User: The target is a bacterial glutaredoxin: MAGYHADVIANVERALAQHDVVVVGMATNPHVKRARRALSDANIRFEYLEFGGYLSRWKERLAIKMWSGWPTFPQVFVRGKLVGGADQTATALEDGSLKRALEGKAS
The starting nanobody is: EVQLVESGGGLVQPGGSLTLSCAASGFTFSDNMLAWYRQAPGKKRELVAFIEPGGYPLYMDSVKGRFTISRDNAKNSVYLQMNSLRAEDTAVYYCAALDLVTFTFSWGQGTLVTVSS

Modelled complex:
């Protein structure tokens, strides 16, 4: 029974349904810290979900990667849609597209 | 070079069944997570199911109990048995692999499944 926890995906999906911005990450990851700082500096509230660190919960993180189709952490979601990791989040903040998506504009 | 080639898509009636196949080459199949994703018109691509190197599967709730993912490491192939098909299962289905050494996704070109009366 060395499988994956389907409840991990359900937990992420629940957070996406309840919060406009969700950051999925892990402890001690500098890119996770960078993404969270960028959002905070832009005064954007977000829910942060942490799934272990280097030595723990790696199968749960793998299930999240398969679910989202994004191979690294952080994974940043705006109104349920994946923006990407730290670099993509920074770019979306800089060009205004993240705030536009947060306001629910299609396009 | 890595190749993933899907086959088995087609037109099927609601309640019907279809088997998708994906033949892989150009990488160490046994070192990869394998998965099926689907993309319906106007929607984002979503995970359907994945299967780890050891054969343990995970299914999204929308397909649990109706779809079965399997892999045959001797044939470098992954399969999706789809039963009790519904109109909302209509999508392009993609085979994908995540290399557990490089953490790089590889994607097939997709096969169309249409569920219509």
């Amino acid at each position: 029974m060395a499988g994956y926890h389907a409840d991990v995906i359900a937990n992420v999906e629940r957070a996406l349904a309840q919060h406009d911005v969700v950051v999925v990450g892990m402890a001690t990851n500098p890119h996770v810290k960078r993404a969270r700082r960028a959002l905070s500096d832009a005064n954007i509230r977000f829910e942060y979900l942490e799934f272990g660190g280097y030595l723990s919960r790696w199968k749960e993180r793998l299930a999240i990667k398969m679910w989202s189709g994004w191979p690294t952490f952080p994974q940043v979601f705006v109104r349920g849609k994946l923006v990407g990791g730290a670099d993509q989040t920074a770019t979306a903040l800089e060009d205004g597209s993240l705030k536009r998506a947060l306001e629910g504009k299609a396009s | 070079e890595v190749q993933l080639v899907e086959s088995g898509g087609g037109l099927v009636q609601p309640g019907g069944s279809l088997t998708l196949s994906c033949a892989a080459s150009g990488f160490t199949f046994s070192d990869n997570m394998l998965a099926w994703y689907r993309q319906a018109p106007g929607k984002k691509r979503e995970l359907v199911a994945f299967i780890e190197p050891g054969g343990y599967p995970l299914y999204m709730d929308s397909v649990k109990g109706r779809f079965t993912i399997s892999r045959d490491n001797a044939k470098n192939s992954v399969y999706l048995q789809m039963n009790s098909l519904r109109a909302e299962d209509t999508a392009v289905y993609y085979c994908a692999a995540l290399d557990l050494v490089t953490f790089t996704f590889s994607w097939g070109q997709g096969t169309l499944v249409t569920v219509s009366s």
Where do they meet?

Model: The nanobody covers the target's helical residues L62, A63, M66 and W67, the loop from G69 to P71, and M1, A6 and I9 near the N-terminus. Numbering is sequential along each chain, with no antibody scheme. All structures and outcomes here are computed, and none is confirmed by experiment.

User: Binder F50, in CDR2, rests against target A63 and M66. What's the likely effect of F to T at position 50?

Model: Likely a large loss in binding, so the starting design remains the current lead. No reliable pose emerges. Threonine is probably too small to replace the ring against the helix.

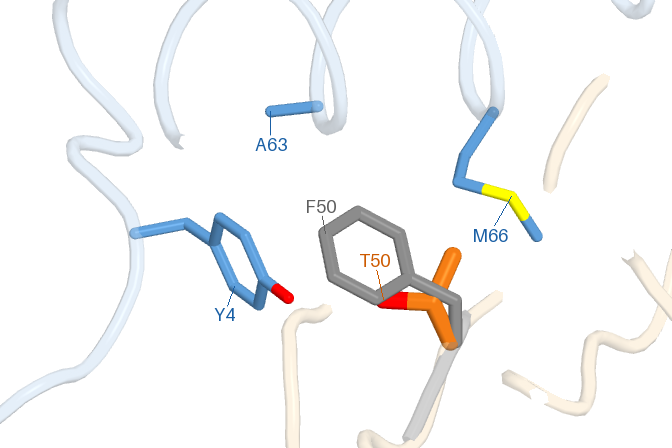
F to T at position 50, overlaid on the earlier pose, with the old side chain gray, the new one orange and target Y4, A63 and M66 blue. These views use one predicted model apiece and draw its polar contacts as dashes; the text goes by what most predictions agree on, which may be fewer bonds.

User: Binder L98, in CDR3, touches target M66. Does L to Y at position 98 improve binding?

Model: Yes, predicted binding goes up, and this becomes the current lead. Y98 contacts target L62, K65, M66 and P71 and hydrogen-bonds to the P71 backbone. Its longer reach and hydroxyl probably let it join helix and loop. Elsewhere, binder E52 gains a salt bridge to target K59, and binder Y56 meets target Y4.

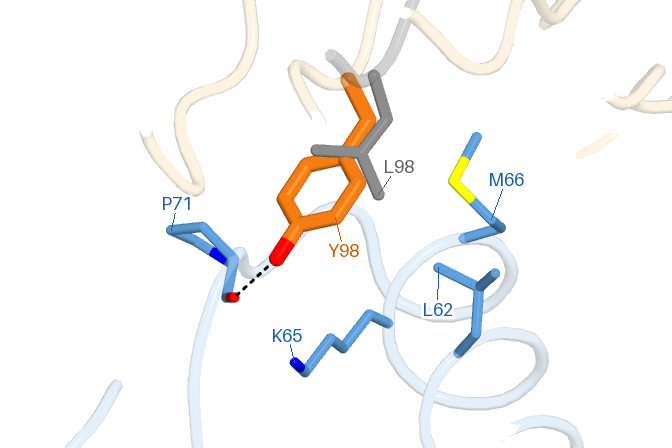
L to Y at position 98, with target L62, K65, M66 and P71.

User: With binder Y98 spanning that helix and loop, would Y to I at position 98 be a gain or a loss?

Model: A large predicted loss, with no dependable placement of the nanobody. Isoleucine lacks both the ring and the hydroxyl, which may explain it. Y98 stays.

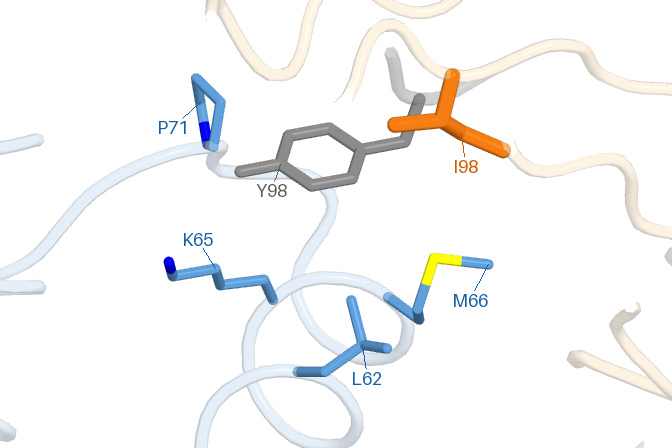
Y to I at position 98, with target L62, K65, M66 and P71.

User: Binder Y56, in CDR2, lies against target M1 and Y4. Where does Y to F at position 56 stand relative to the current lead?

Model: Level with it in predicted binding, so it is not carried forward. F56 keeps the same partners, suggesting that the hydroxyl adds little here.

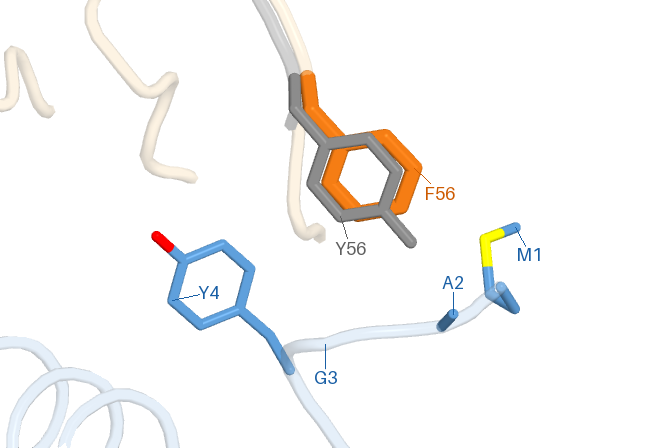
Y to F at position 56, with target M1 through Y4.

User: Binder L58, also in CDR2, touches target Y4. How does L to F at position 58 change affinity?

Model: Predicted affinity is about unchanged, and L58 stays. F58 reaches target H5, A6 and I9, while binder Y56 trades target Y4 for A2 and the salt bridge to target K59 disappears. The gains and losses may cancel.

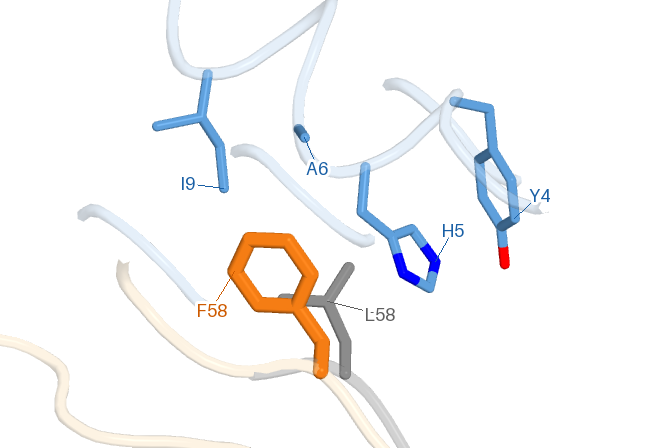
L to F at position 58, with target Y4, H5, A6 and I9.

User: At that same contact with target Y4, what's the likely effect of L to H at position 58?

Model: Likely a loss in binding. H58 still touches Y4, but binder E52 loses its bonds to target Y4 and K59, and binder Y56 leaves Y4. Although binder Y37 picks up target G69, a polar ring seems to unsettle this patch.

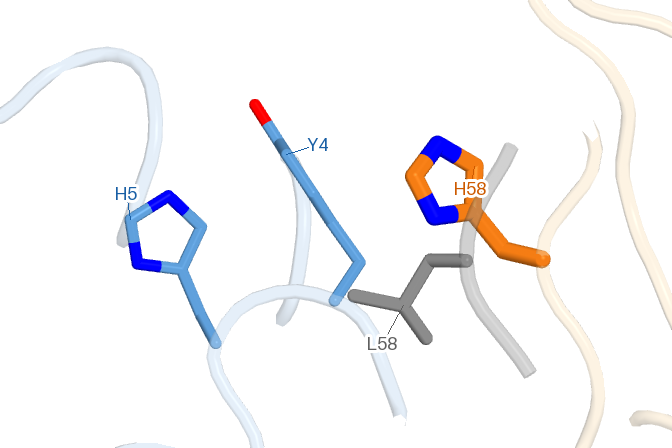
L to H at position 58, with target Y4 and H5.

User: Binder Y56 touches target M1 and Y4, and F105 in CDR3 touches target M66, G69, W70 and P71. Do Y to W at position 56 and F to M at position 105 improve binding?

Model: No, predicted binding is far worse. W56 has no stable contact and M105 keeps only target P71, though binder Y37 gains target G69. Both substituted sites lose packing, so neither can take the blame alone.

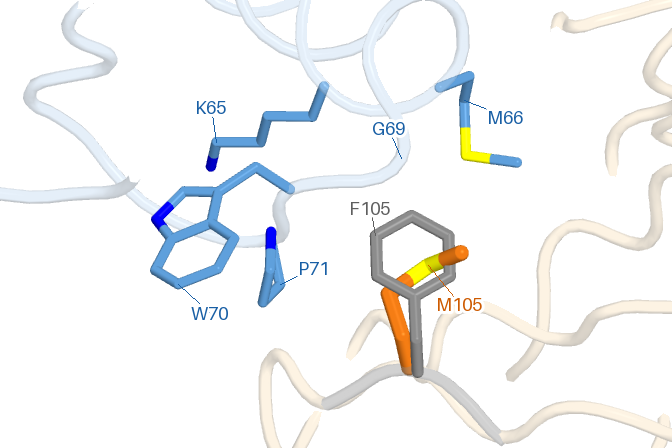
F to M at position 105, with target M66, G69, W70 and P71.

User: Binder F50 now sits against target Y4, A63 and M66. Would F to L at position 50 be a gain or a loss?

Model: A large predicted loss, and the pose becomes uncertain. Leucine is hydrophobic too, so the site probably needs the size and flat shape of the ring.

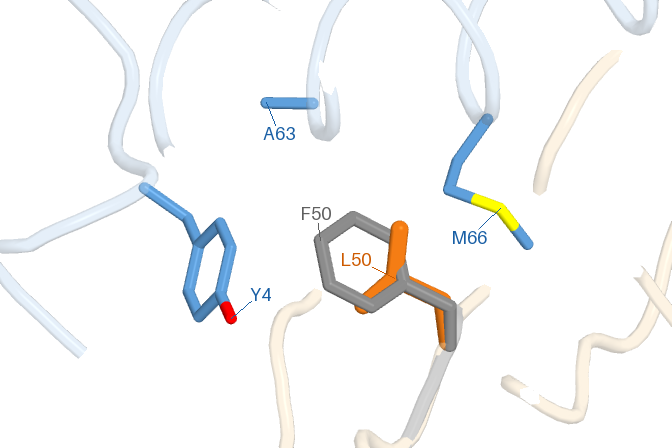
F to L at position 50, overlaid on the earlier pose, with target Y4, A63 and M66.

User: Binder M33, in CDR1, touches target L62 and M66. E52, in CDR2, packs against and hydrogen-bonds to target Y4, and pairs with K59. Where does a variant with M to V at position 33 and E to D at position 52 stand?

Model: Ahead in predicted binding, so both substitutions join Y98 in the current lead. V33 keeps target L62 and M66, and D52 keeps its hold on target Y4 without the salt bridge. Binder L58 gains target H5, while binder L100 loses target L62. Shorter side chains may fit with less freedom to move, but the contacts don't clearly explain the gain, and neither substitution is tested alone.

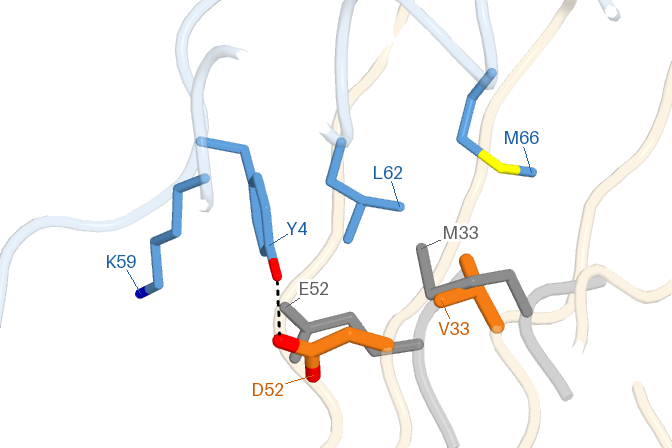
M to V at position 33 and E to D at position 52, with target Y4, K59, L62 and M66.

User: Binder F50 contacts target Y4, A63 and M66, while binder Y59 grazes target A6. What's the likely effect of F to R at position 50 with Y to L at position 59?

Model: Likely a large loss in binding. R50 keeps only target M66, and L59 makes no lasting contact. Binder V33 and L47 lose target L62 and W67 respectively, and binder D52 loses its hydrogen bond. A charge probably suits this nonpolar patch poorly, though position 59 may contribute.

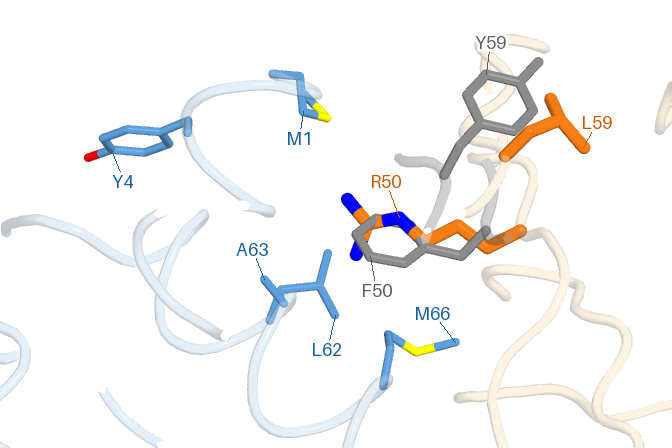
F to R at position 50 and Y to L at position 59, with target Y4, A63 and M66.

User: Binder P53 has no stable contact, and binder F105 covers target M66 and G69 through P71. Do P to N at position 53 and F to M at position 105 improve binding?

Model: No, the variant is predicted to bind worse. N53 also finds no steady partner, and M105 retains only target M66. Lost packing on the loop is a plausible cause, although removing proline could also loosen CDR2.

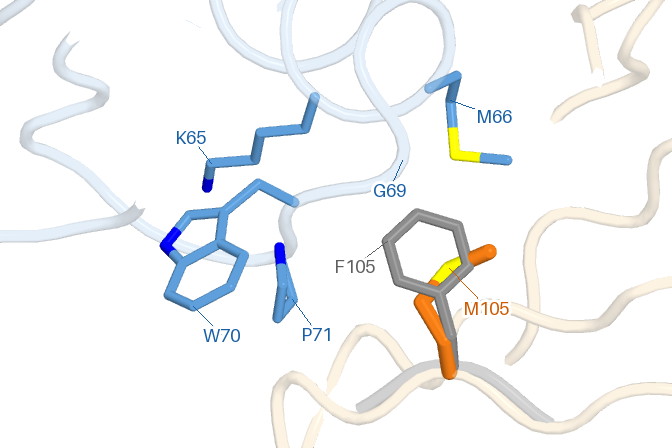
F to M at position 105, with target M66, G69, W70 and P71.

User: Binder P57 brushes target Y4, which binder F50 contacts along with A63 and M66. Would F to L at position 50 with P to E at position 57 be a gain or a loss?

Model: A large predicted loss. L50 reaches only target M66, E57 has no consistent contact, and binder Y56 loses target Y4. Leucine at 50 fares badly alone, so it may be enough to explain this.

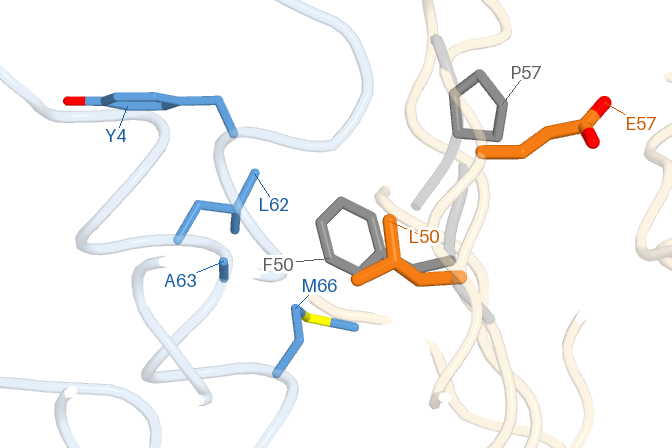
F to L at position 50 and P to E at position 57, with target Y4, L62, A63 and M66.

User: Binder D52 hydrogen-bonds to target Y4, and binder F50 meets Y4, A63 and M66. Where does F to Y at position 50 with D to N at position 52 stand?

Model: Far behind the current lead in predicted binding. There is no trustworthy pose, so the contacts cannot say whether the added hydroxyl, the lost charge or both are responsible.

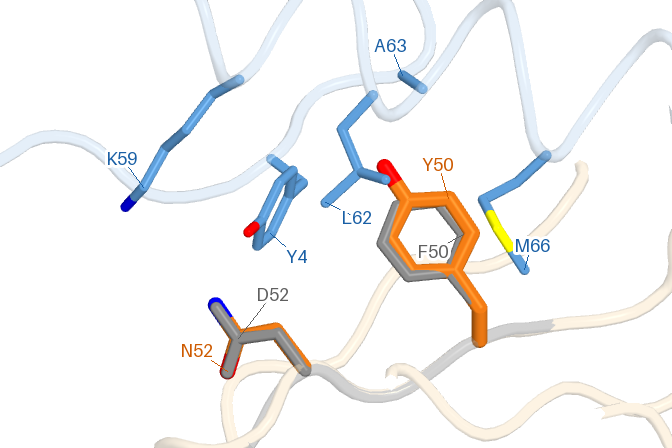
F to Y at position 50 and D to N at position 52, overlaid on the earlier pose, with target Y4, K59, A63 and M66.

User: Binder F103, in CDR3, only skims target P71 and T72. How does F to V at position 103 change affinity?

Model: It is expected to stay about the same, and F103 remains. V103 rests on target P71, so this edge position seems not to need a ring.

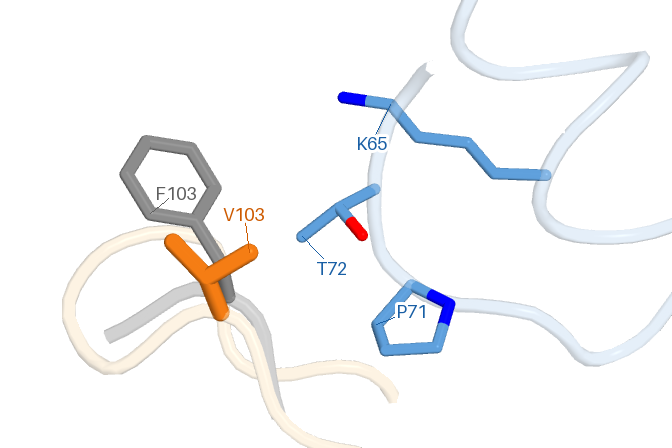
F to V at position 103, with target K65, P71 and T72.

User: Binder Y98 still contacts target L62, K65, M66 and P71. What's the likely effect of Y to V at position 98?

Model: Likely a loss in binding. V98 touches only target M66, and the backbone hydrogen bond is gone. Binder L100 and F103 gain contacts, while binder V33, L58 and F105 lose some. Valine is probably too short to bridge helix and loop.

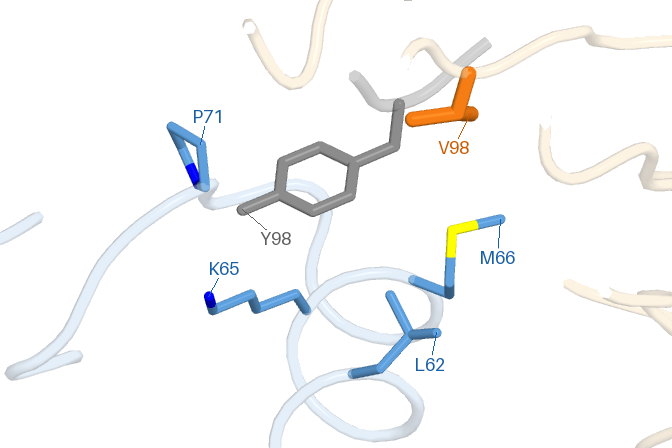
Y to V at position 98, with target L62, K65, M66 and P71.

User: Binder L58 now touches target Y4, H5 and I9, and binder F105 covers target M66 and the loop. Do L to F at position 58 and F to M at position 105 improve binding?

Model: No, predicted binding falls sharply. F58 meets target Y4, A6 and I9, binder M60 loses I9, and M105 keeps only target P71. Since F58 alone is neutral in an earlier trial, suspicion falls on M105, but no variant isolates it.

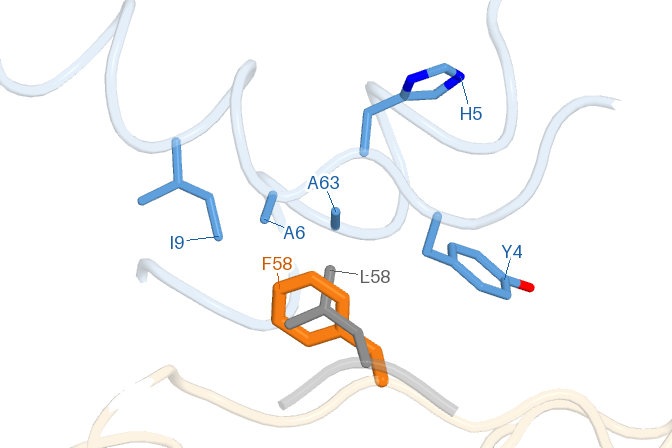
L to F at position 58, with target Y4, H5, A6 and I9.

User: Binder V33 touches target L62 and M66, and binder F50 touches target Y4, A63 and M66. Would V to I at position 33 with F to Y at position 50 be a gain or a loss?

Model: A large predicted loss. I33 keeps its partners, but Y50 holds only target M66, and binder D52 and Y56 both lose target Y4. There may be no room for the hydroxyl, though the bulkier I33 could also matter.

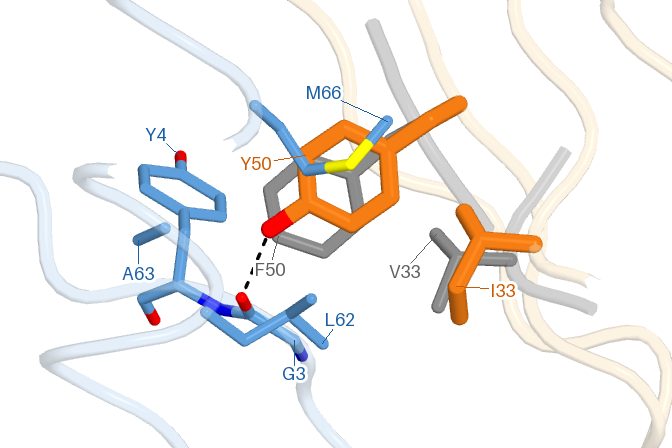
V to I at position 33 and F to Y at position 50, with target Y4, L62, A63 and M66.

User: Given binder L58's contacts with target Y4, H5 and I9, where does L to I at position 58 stand?

Model: Behind the current lead in predicted binding. I58 keeps only target Y4, although binder L100 regains target L62. The two side chains are isomers, so branching close to the backbone probably fits less well.

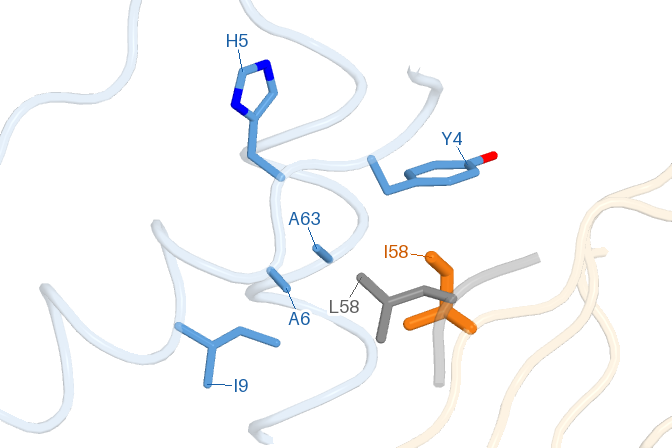
L to I at position 58, with target Y4, H5, A6 and I9.

User: Which design ranks highest overall?

Model: The one combining L to Y at position 98, M to V at position 33 and E to D at position 52. Its interface is modelled with confidence, and its predicted binding is far better than the starting design's.

Its sequence is: EVQLVESGGGLVQPGGSLTLSCAASGFTFSDNVLAWYRQAPGKKRELVAFIDPGGYPLYMDSVKGRFTISRDNAKNSVYLQMNSLRAEDTAVYYCAAYDLVTFTFSWGQGTLVTVSS

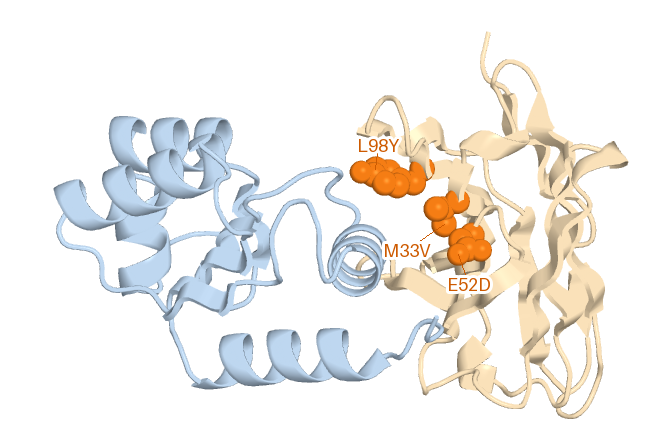
The whole final complex, with the target pale blue, the binder pale orange and the side chains that differ from the start as orange spheres.

User: What does this target want from a binder?

Model: The predictions favor aromatic side chains around target M66. On the binder, that means phenylalanine at 50 reaching target Y4 and A63, tyrosine at 98 bonding to the target's P71 backbone, and probably phenylalanine at 105 covering the loop. Framework Y37 adds a hydrogen bond to the target's M66 backbone, while binder L47 and M60 supply nonpolar packing, though none of these is varied.

They also favor valine at 33 together with aspartate at 52, and leucine or phenylalanine at 58. Position 56 accepts tyrosine or phenylalanine, and 103 accepts phenylalanine or valine.

They disfavor aliphatic residues at 98, threonine or leucine at 50, and histidine or isoleucine at 58. Arginine or tyrosine at 50, tryptophan at 56 and methionine at 105 also look unfavorable, though each appears only alongside another substitution.